# Reshaping a nanobody against a DUF1858 protein

The target is a DUF1858 domain-containing protein from Aquificota: MVKMRITEDIKVFHLLEEYPESEEVVRKYFAYFYQNRLVDIALKRLSIKGAFNVLDIPQEKREQFFRELYEKLNLEMPRNNNIE

The starting nanobody, numbered sequentially like the target: QVQLVESGGGSVQAGGSLRLSCAASGTDLYDYYIGWFRQAPGKEREGVAALRGSTTITYYADSVKGRFTVSLDNAKNTVYLQMNSLKPEDTALYYCAATSDYIRYPLPPENYNYWGQGTQVTVSA

Backbone model:
């Protein structure tokens, strides 16, 4: 079975469906949606990039999100020129 | 601290329906996985269905897919299991359980910390 590629263009909801354990990292970086109980409304329709943009997340934190996410899921981080 | 009370069990003929309720107190269920489990005599407890409160994503054992539906009513802090097209093999003591842990697999019973007392479901042929 081919696993979903995890890039900034995937929907946050699809990430949570495929990897339920990813929610620990998602909640850390998208806390606003959790605090306001908007997860099932907003994150169902937003890509990771879209959620970053809505919250105006700085690039350093976006990169940190992916590092933590890949570590949590026990996946190797893709090279920049391979996976976008 | 989380207390769970199941209700709605009973006897029904095969092909019938029942709706189980799991009323929670002590906290809301937003940050919890809430699962339904069952145990028939002489068998191990098994996961039937689960729901993650924050995302509303649901999970089902293959044996109940298409027949059972789990849902959450946040206002009542209550999780439901709608059981349709019941079969004699669905006969069991049904439990509600919850955990606040982030878990990879929502159906294994060993991932859950808080348990209700159970409600009996009996399906006659």
């Amino acid at each position: 079975m081919v696993k979903m590629r995890i890039t900034e263009d995937i929907k946050v909801f699809h990430l949570l469906e495929e990897y339920p354990e990813s929610e620990e990292v998602v909640r850390k970086y998208f806390a606003y949606f959790y605090q306001n109980r908007l997860v099932d409304i907003a994150l169902k329709r937003l890509s990771i990039k879209g959620a970053f943009n809505v919250l105006d997340i700085p690039q350093e934190k976006r990169e940190q999100f992916f590092r933590e996410l890949y570590e949590k899921l026990n996946l190797e981080m893709p090279r920049n020129n391979n996976i976008e | 601290q989380v207390q769970l009370v199941e209700s709605g069990g009973g006897s029904v003929q095969a092909g019938g329906s029942l709706r189980l309720s799991c009323a929670a107190s002590g906290t809301d269920l937003y940050d919890y996985y809430i699962g339904w489990f069952r145990q028939a005599p002489g068998k191990e407890r098994e996961g039937v269905a689960a729901l993650r409160g924050s995302t509303t994503i649901t999970y089902y054992a293959d044996s109940v897919k298409g027949r059972f539906t789990v849902s959450l009513d946040n206002a009542k802090n209550t999780v439901y299991l709608q059981m349709n097209s019941l079969k004699p093999e669905d006969t069991a003591l049904y439990y509600c359980a919850a955990t606040s842990d982030y878990i990879r697999y929502p159906l294994p019973p060993e991932n859950y910390n808080y348990w209700g007392q159970g409600t009996q479901v009996t399906v006659s042929a």

Every structure and change in binding described here is a computed prediction, not a measurement.

## S to Y at position 54, Y to K at position 102

Computed binding drops sharply. In the starting nanobody, our first reference, S54 in CDR2 hydrogen-bonds to target E23 and touches target Y34, while Y102 in CDR3 rests on target E23 and E24. Lysine might seem suited to those glutamates, but the mutant has no reliable pose, so neither replacement can be judged alone.

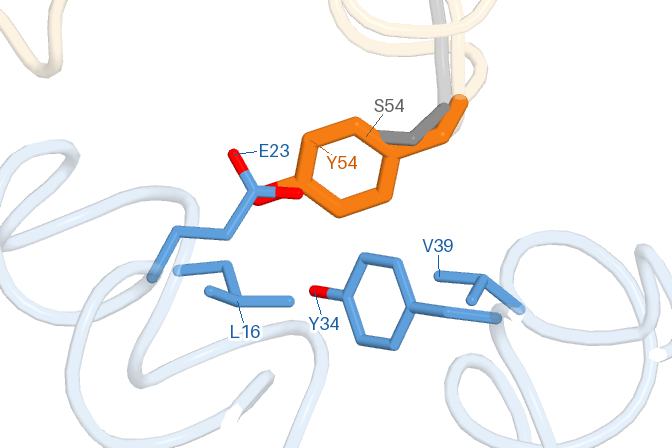
S to Y at position 54, overlaid on the reference pose, with the old side chain gray, the new one orange and target L16, E23, Y34 and V39 blue. In every panel, a dashed line is a polar contact in that particular model; the text counts only contacts that most of the models share.

## D to L at position 31, I to K at position 57

This mutant is a far poorer predicted binder, and its placement is uncertain. Leucine cannot keep the salt bridge from D31 in CDR1 to target R27. Lysine puts a charge where I57 in CDR2 sits against target F13, L16 and E17, a partly greasy patch. Either could be costly.

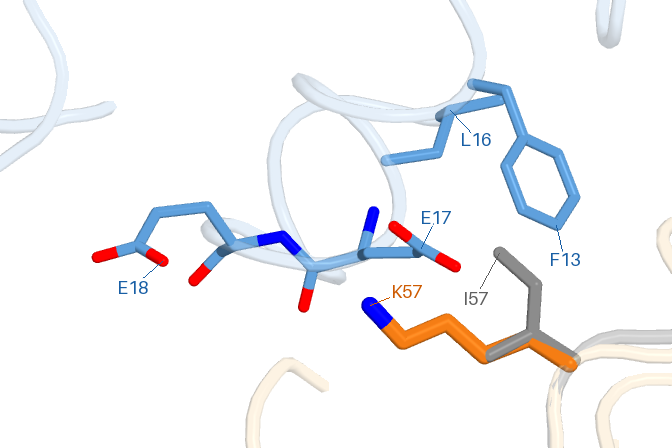
I to K at position 57, overlaid on the reference pose near target F13, L16, E17 and E18.

## Y to W at position 33, T to R at 56, Y to K at 59

Computed binding goes up, and the mutant becomes the reference. The larger W33 packs against target P20, which tyrosine only grazed. R56 likewise reaches target D40 better than threonine did, bringing a complementary charge. K59 trades tyrosine's contact with P20 for a hydrogen bond to the target backbone at E17. Any of these may contribute.

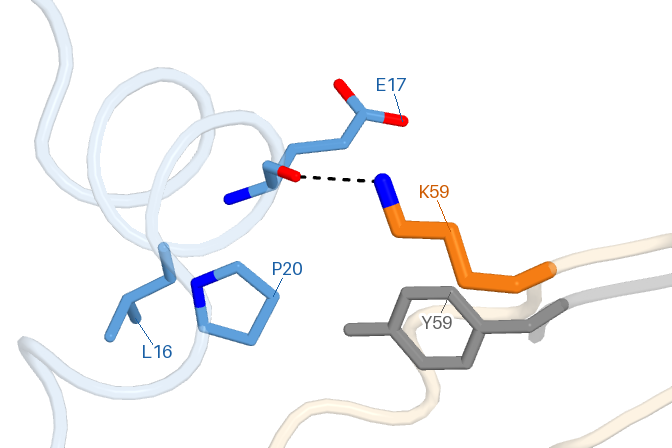
Y to K at position 59, beside target L16, E17 and P20.

## S to Y at position 54, Y to P at 102, R to W at 104

The mutant is predicted to bind much worse, with no dependable pose. Tyrosine again crowds a position that held a small hydroxyl group, and proline removes the ring at 102. Tryptophan forfeits R104's salt bridge to target E21 and may disturb its contacts with target E18 and Y19.

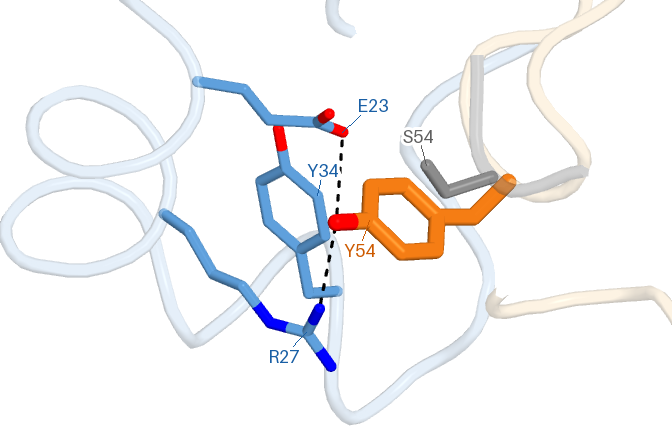
S to Y at position 54, with target E23, R27 and Y34.

## S to T at position 54, P to R at position 108

This pair makes a better predicted binder and is carried forward. T54 keeps serine's hydrogen bond to target E23 and its contact with target Y34. Neither residue at 108 touches the target consistently, and the binder's W33 loses its packing on target P20. The contacts do not explain the gain.

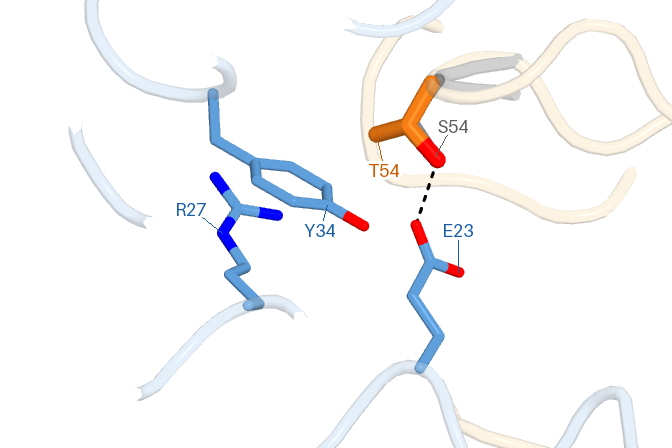
S to T at position 54, near target E23, R27 and Y34.

## Y to I at position 30, D to Y at 31, T to S at 55

Computed binding falls steeply, and no trustworthy pose emerges. In the reference, Y30 lies against target R37, D31 pairs with target R27, and T55 touches target F13. The replacements remove a ring, a negative charge and a methyl group, respectively, each plausibly useful to its partner.

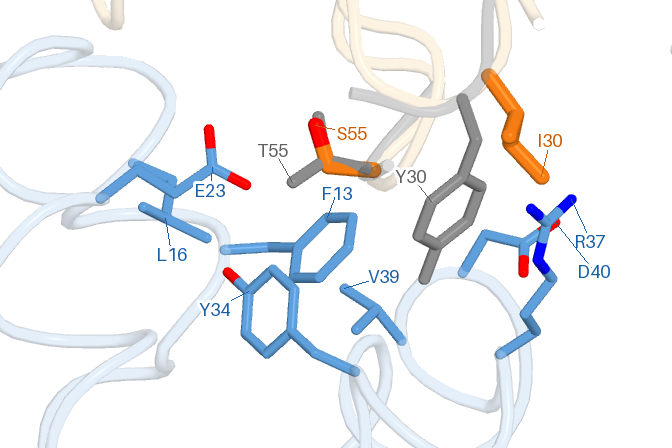
T to S at position 55 and Y to I at 30, overlaid on the reference pose near target F13, Y34 and R37.

## T to F at position 54, R to N at position 56

The result is a much poorer predicted binder. F54 packs against target R27 and Y34 but has no hydroxyl for target E23. N56 hydrogen-bonds to target D40, though without arginine's charge. The new contacts apparently do not repay the lost polar chemistry.

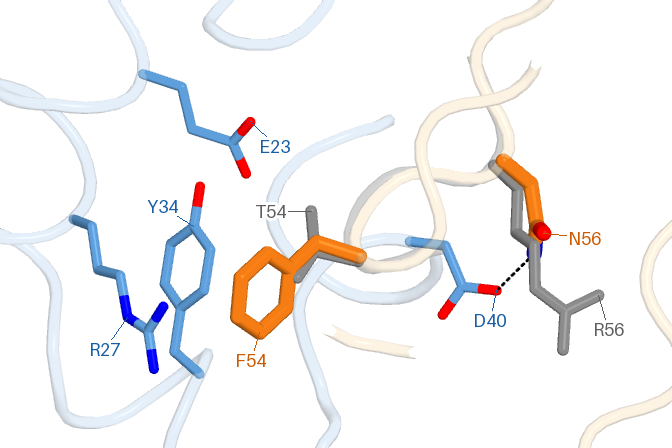
T to F at position 54 and R to N at 56, with target E23, R27, Y34 and D40.

## R to A at position 104, P to I at position 106

This mutant is predicted to bind better and takes over as the reference. A104 still touches target E21, although arginine's salt bridge is gone. I106 settles on target P20, a nonpolar surface with which the binder's proline had no steady contact. Elsewhere, the binder's Y30 gains a hydrogen bond to the target backbone at Y34. Together, these contacts may outweigh the salt bridge.

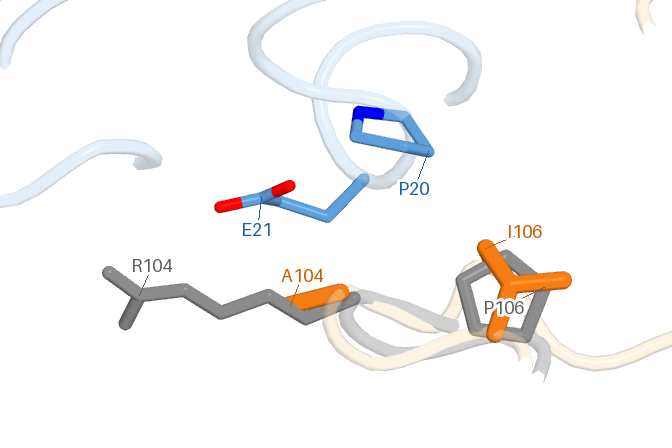
R to A at position 104 and P to I at 106, beside target P20 and E21.

## D to S at position 31, R to K at 52, I to L at 103

Computed binding goes down. K52 preserves arginine's salt bridge to target E23, and L103 keeps the backbone-to-backbone hydrogen bond with target E21. However, S31 offers target R27 a hydrogen bond in place of a salt bridge, and the binder's Y30 loses its bond to target Y34. Those changes may account for the decline.

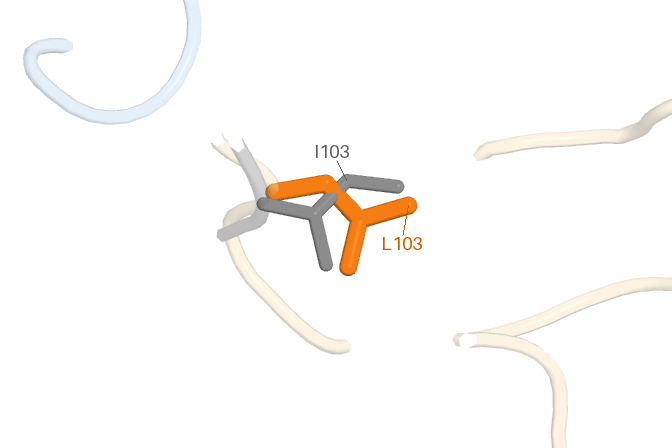
I to L at position 103, with no target residue close enough to draw.

## Y to L at position 30, Y to N at position 102

The mutant is predicted to bind far worse. L30 only brushes target R37 and cannot form tyrosine's hydrogen bond. N102 swaps packing on target E23 and E24 for hydrogen bonds to E24 and the E21 backbone. Meanwhile, the binder loses D28's salt bridge to R37, R56's contact with D40 and I103's bond to E21, suggesting that the tyrosines help seat the wider interface.

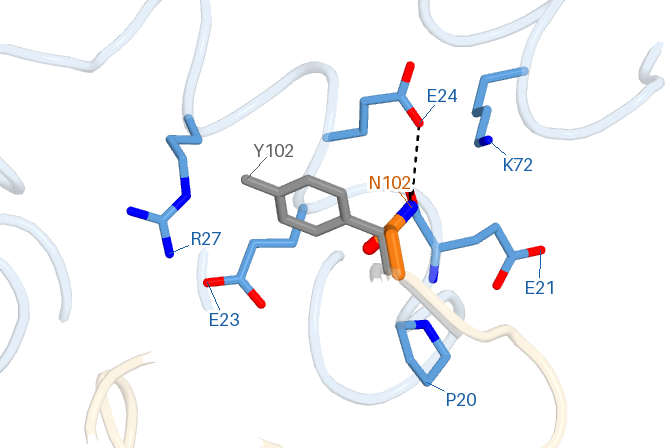
Y to N at position 102, among target P20, E21, E23 and E24.

## K to M at position 59, Y to S at 102, I to L at 103

Here computed binding drops a long way. M59 touches target P20 but gives up the bond to the E17 backbone. S102 and L103 only skim the target, and the binder's I106 leaves P20. Since L103 kept its backbone bond in an earlier mutant, the small serine may be what loosens CDR3.

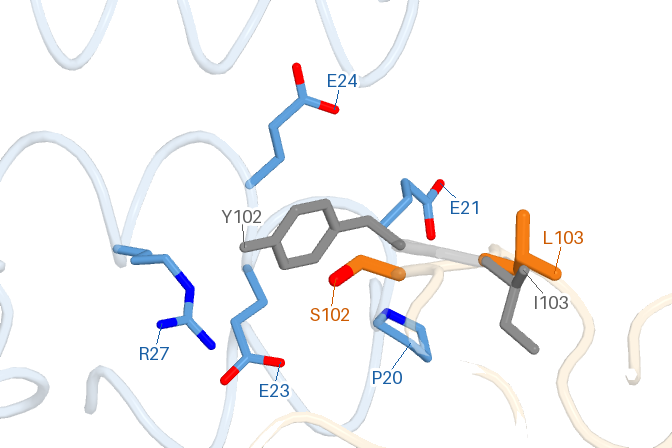
Y to S at position 102 and I to L at 103, near target P20, E21, E23 and E24.

## Y to H at position 30, R to H at 56, K to D at 59

This combination is a far poorer predicted binder, without a credible pose. Histidine is shorter than the tyrosine that reaches target Y34, and mostly lacks the charge R56 presents to target D40. Aspartate at 59 could repel target E17.

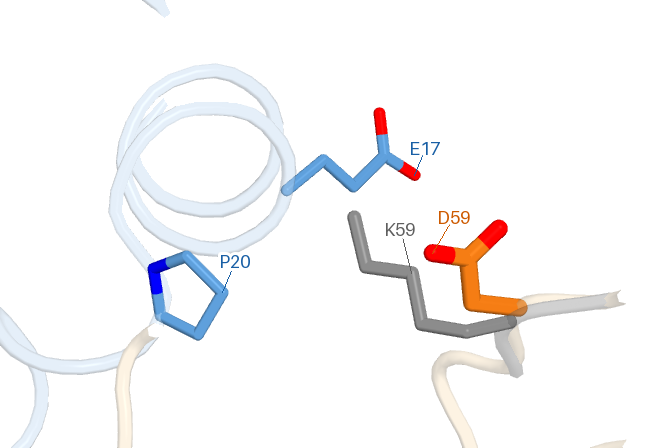
K to D at position 59, overlaid on the reference pose beside target E17 and P20.

## Y to R at position 30, T to S at 55, I to F at 103

Predicted binding is much worse, and the pose is unresolved. R30 would bring a like charge toward target R37, S55 offers target F13 less surface, and bulky F103 might disturb the backbone pairing with target E21. Their effects cannot be separated.

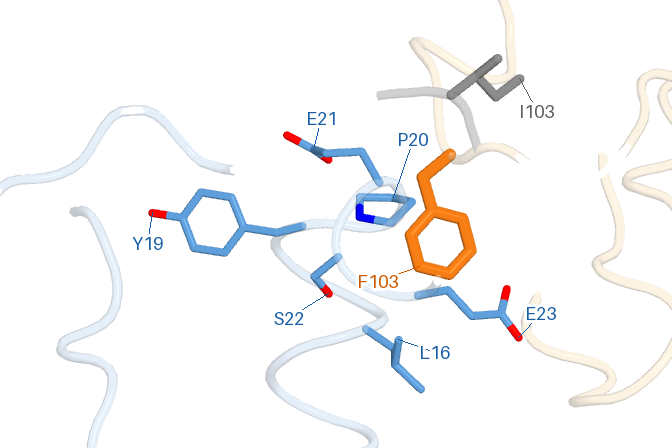
I to F at position 103, overlaid on the reference pose near target P20, E21 and E23.

## D to Q at position 28, R to N at position 52

Computed binding plunges, leaving no convincing placement. In the reference, D28 forms a salt bridge with target R37, as R52 does with target E23. The neutral amides remain polar but cannot supply that charge pairing, a likely reason for the loss.

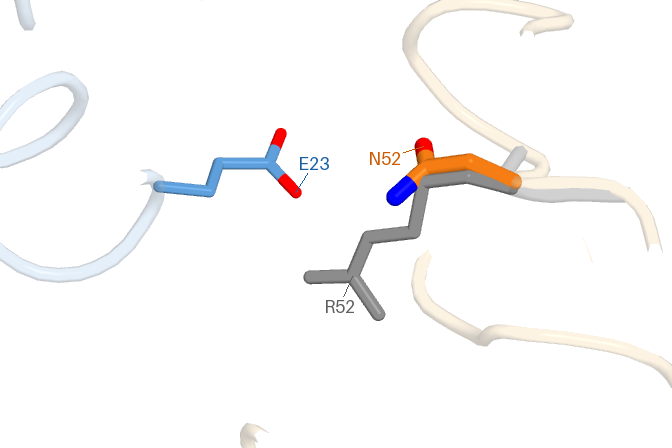
R to N at position 52, overlaid on the reference pose next to target E23.

## Y to N at position 30, D to L at 31, T to G at 54

The mutant is predicted to bind much more weakly, and its pose is doubtful. It strips away the ring against target R37, the charge facing target R27 and the hydroxyl bonded to target E23, perhaps weakening CDR1 and CDR2 together.

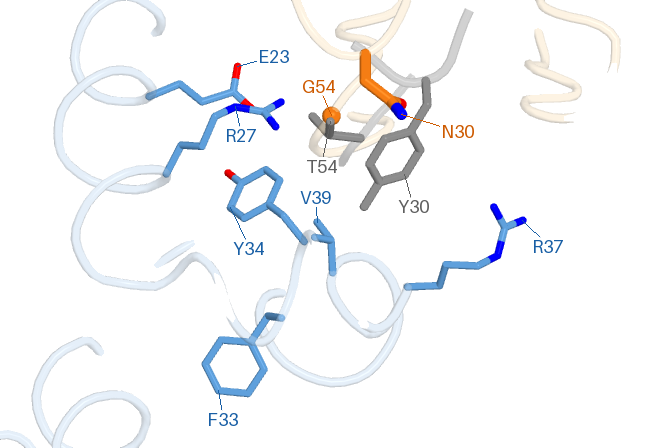
T to G at position 54 and Y to N at 30, with target E23, R27, Y34 and R37.

## T to S at position 54, R to G at 56, K to Y at 59

This is a poorer predicted binder. S54 retains threonine's contacts, and Y59, like lysine, hydrogen-bonds to the target backbone at E17. The visible loss is at G56, which no longer reaches target D40, though the other replacements may also matter.

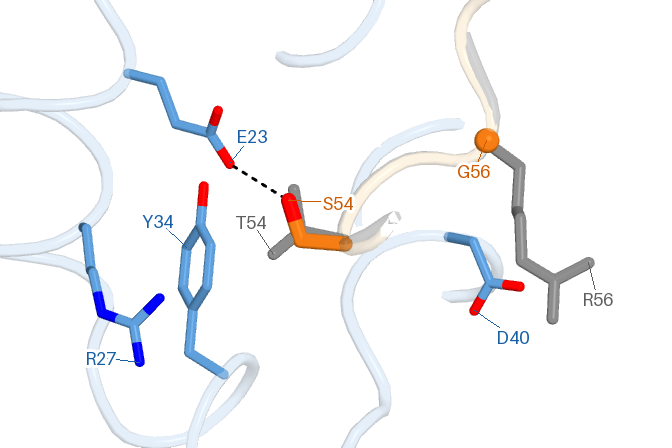
T to S at position 54 and R to G at 56, near target E23, Y34 and D40.

## T to D at position 54, T to S at 55, Y to R at 102

Computed binding goes down heavily, with no reliable pose. D54 would place a negative charge beside target E23, and S55 trims the side chain touching target F13. R102 matches the nearby target glutamates in charge but removes the ring that lay across them.

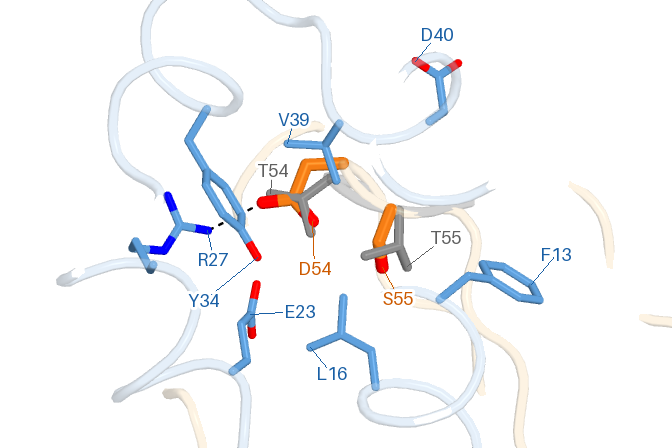
T to D at position 54 and T to S at 55, with target F13, E23 and Y34.

## What this target wants

The best design carries W33, T54, R56, K59, A104, I106 and R108. It is predicted to bind far better than the starting nanobody, with a confidently modelled interface.

Its sequence: QVQLVESGGGSVQAGGSLRLSCAASGTDLYDYWIGWFRQAPGKEREGVAALRGTTRITKYADSVKGRFTVSLDNAKNTVYLQMNSLKPEDTALYYCAATSDYIAYILRPENYNYWGQGTQVTVSA

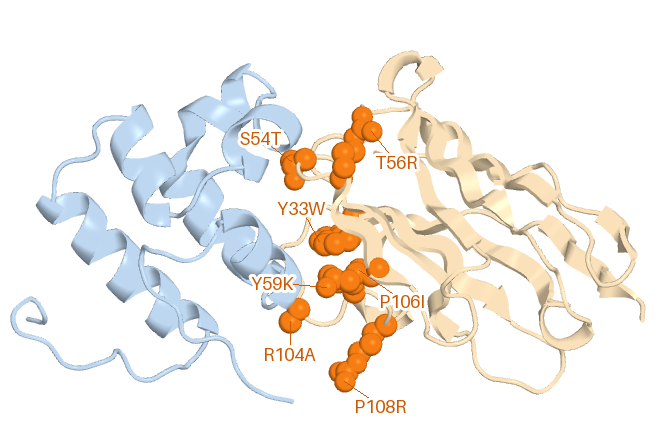
The final complex, with the target pale blue, the binder pale orange and side chains that differ from the start as orange spheres.

Because replacements came in groups, single-position preferences remain inferences. In CDR1, the predictions favor acidic residues at 28 and 31, facing target R37 and R27, and tyrosine at 30 for target Y34 and R37.

In CDR2, they favor a positive charge at 52 and a small hydroxyl side chain at 54, both serving target E23. T55 and hydrophobic I57 cover target F13, R56 meets target D40, and K59 bonds to the target backbone at E17.

In CDR3, they favor tyrosine at 102 across target E23 and E24, backbone pairing between I103 and target E21, and a nonpolar side chain at 106 on target P20. Alanine can serve at 104.

The changes to avoid are those that recur among the poorer predicted binders: replacing either Y30 or Y102, neutralizing the binder's charges that pair with target R27, R37 or E23, shrinking T55, and putting an aromatic ring at 54.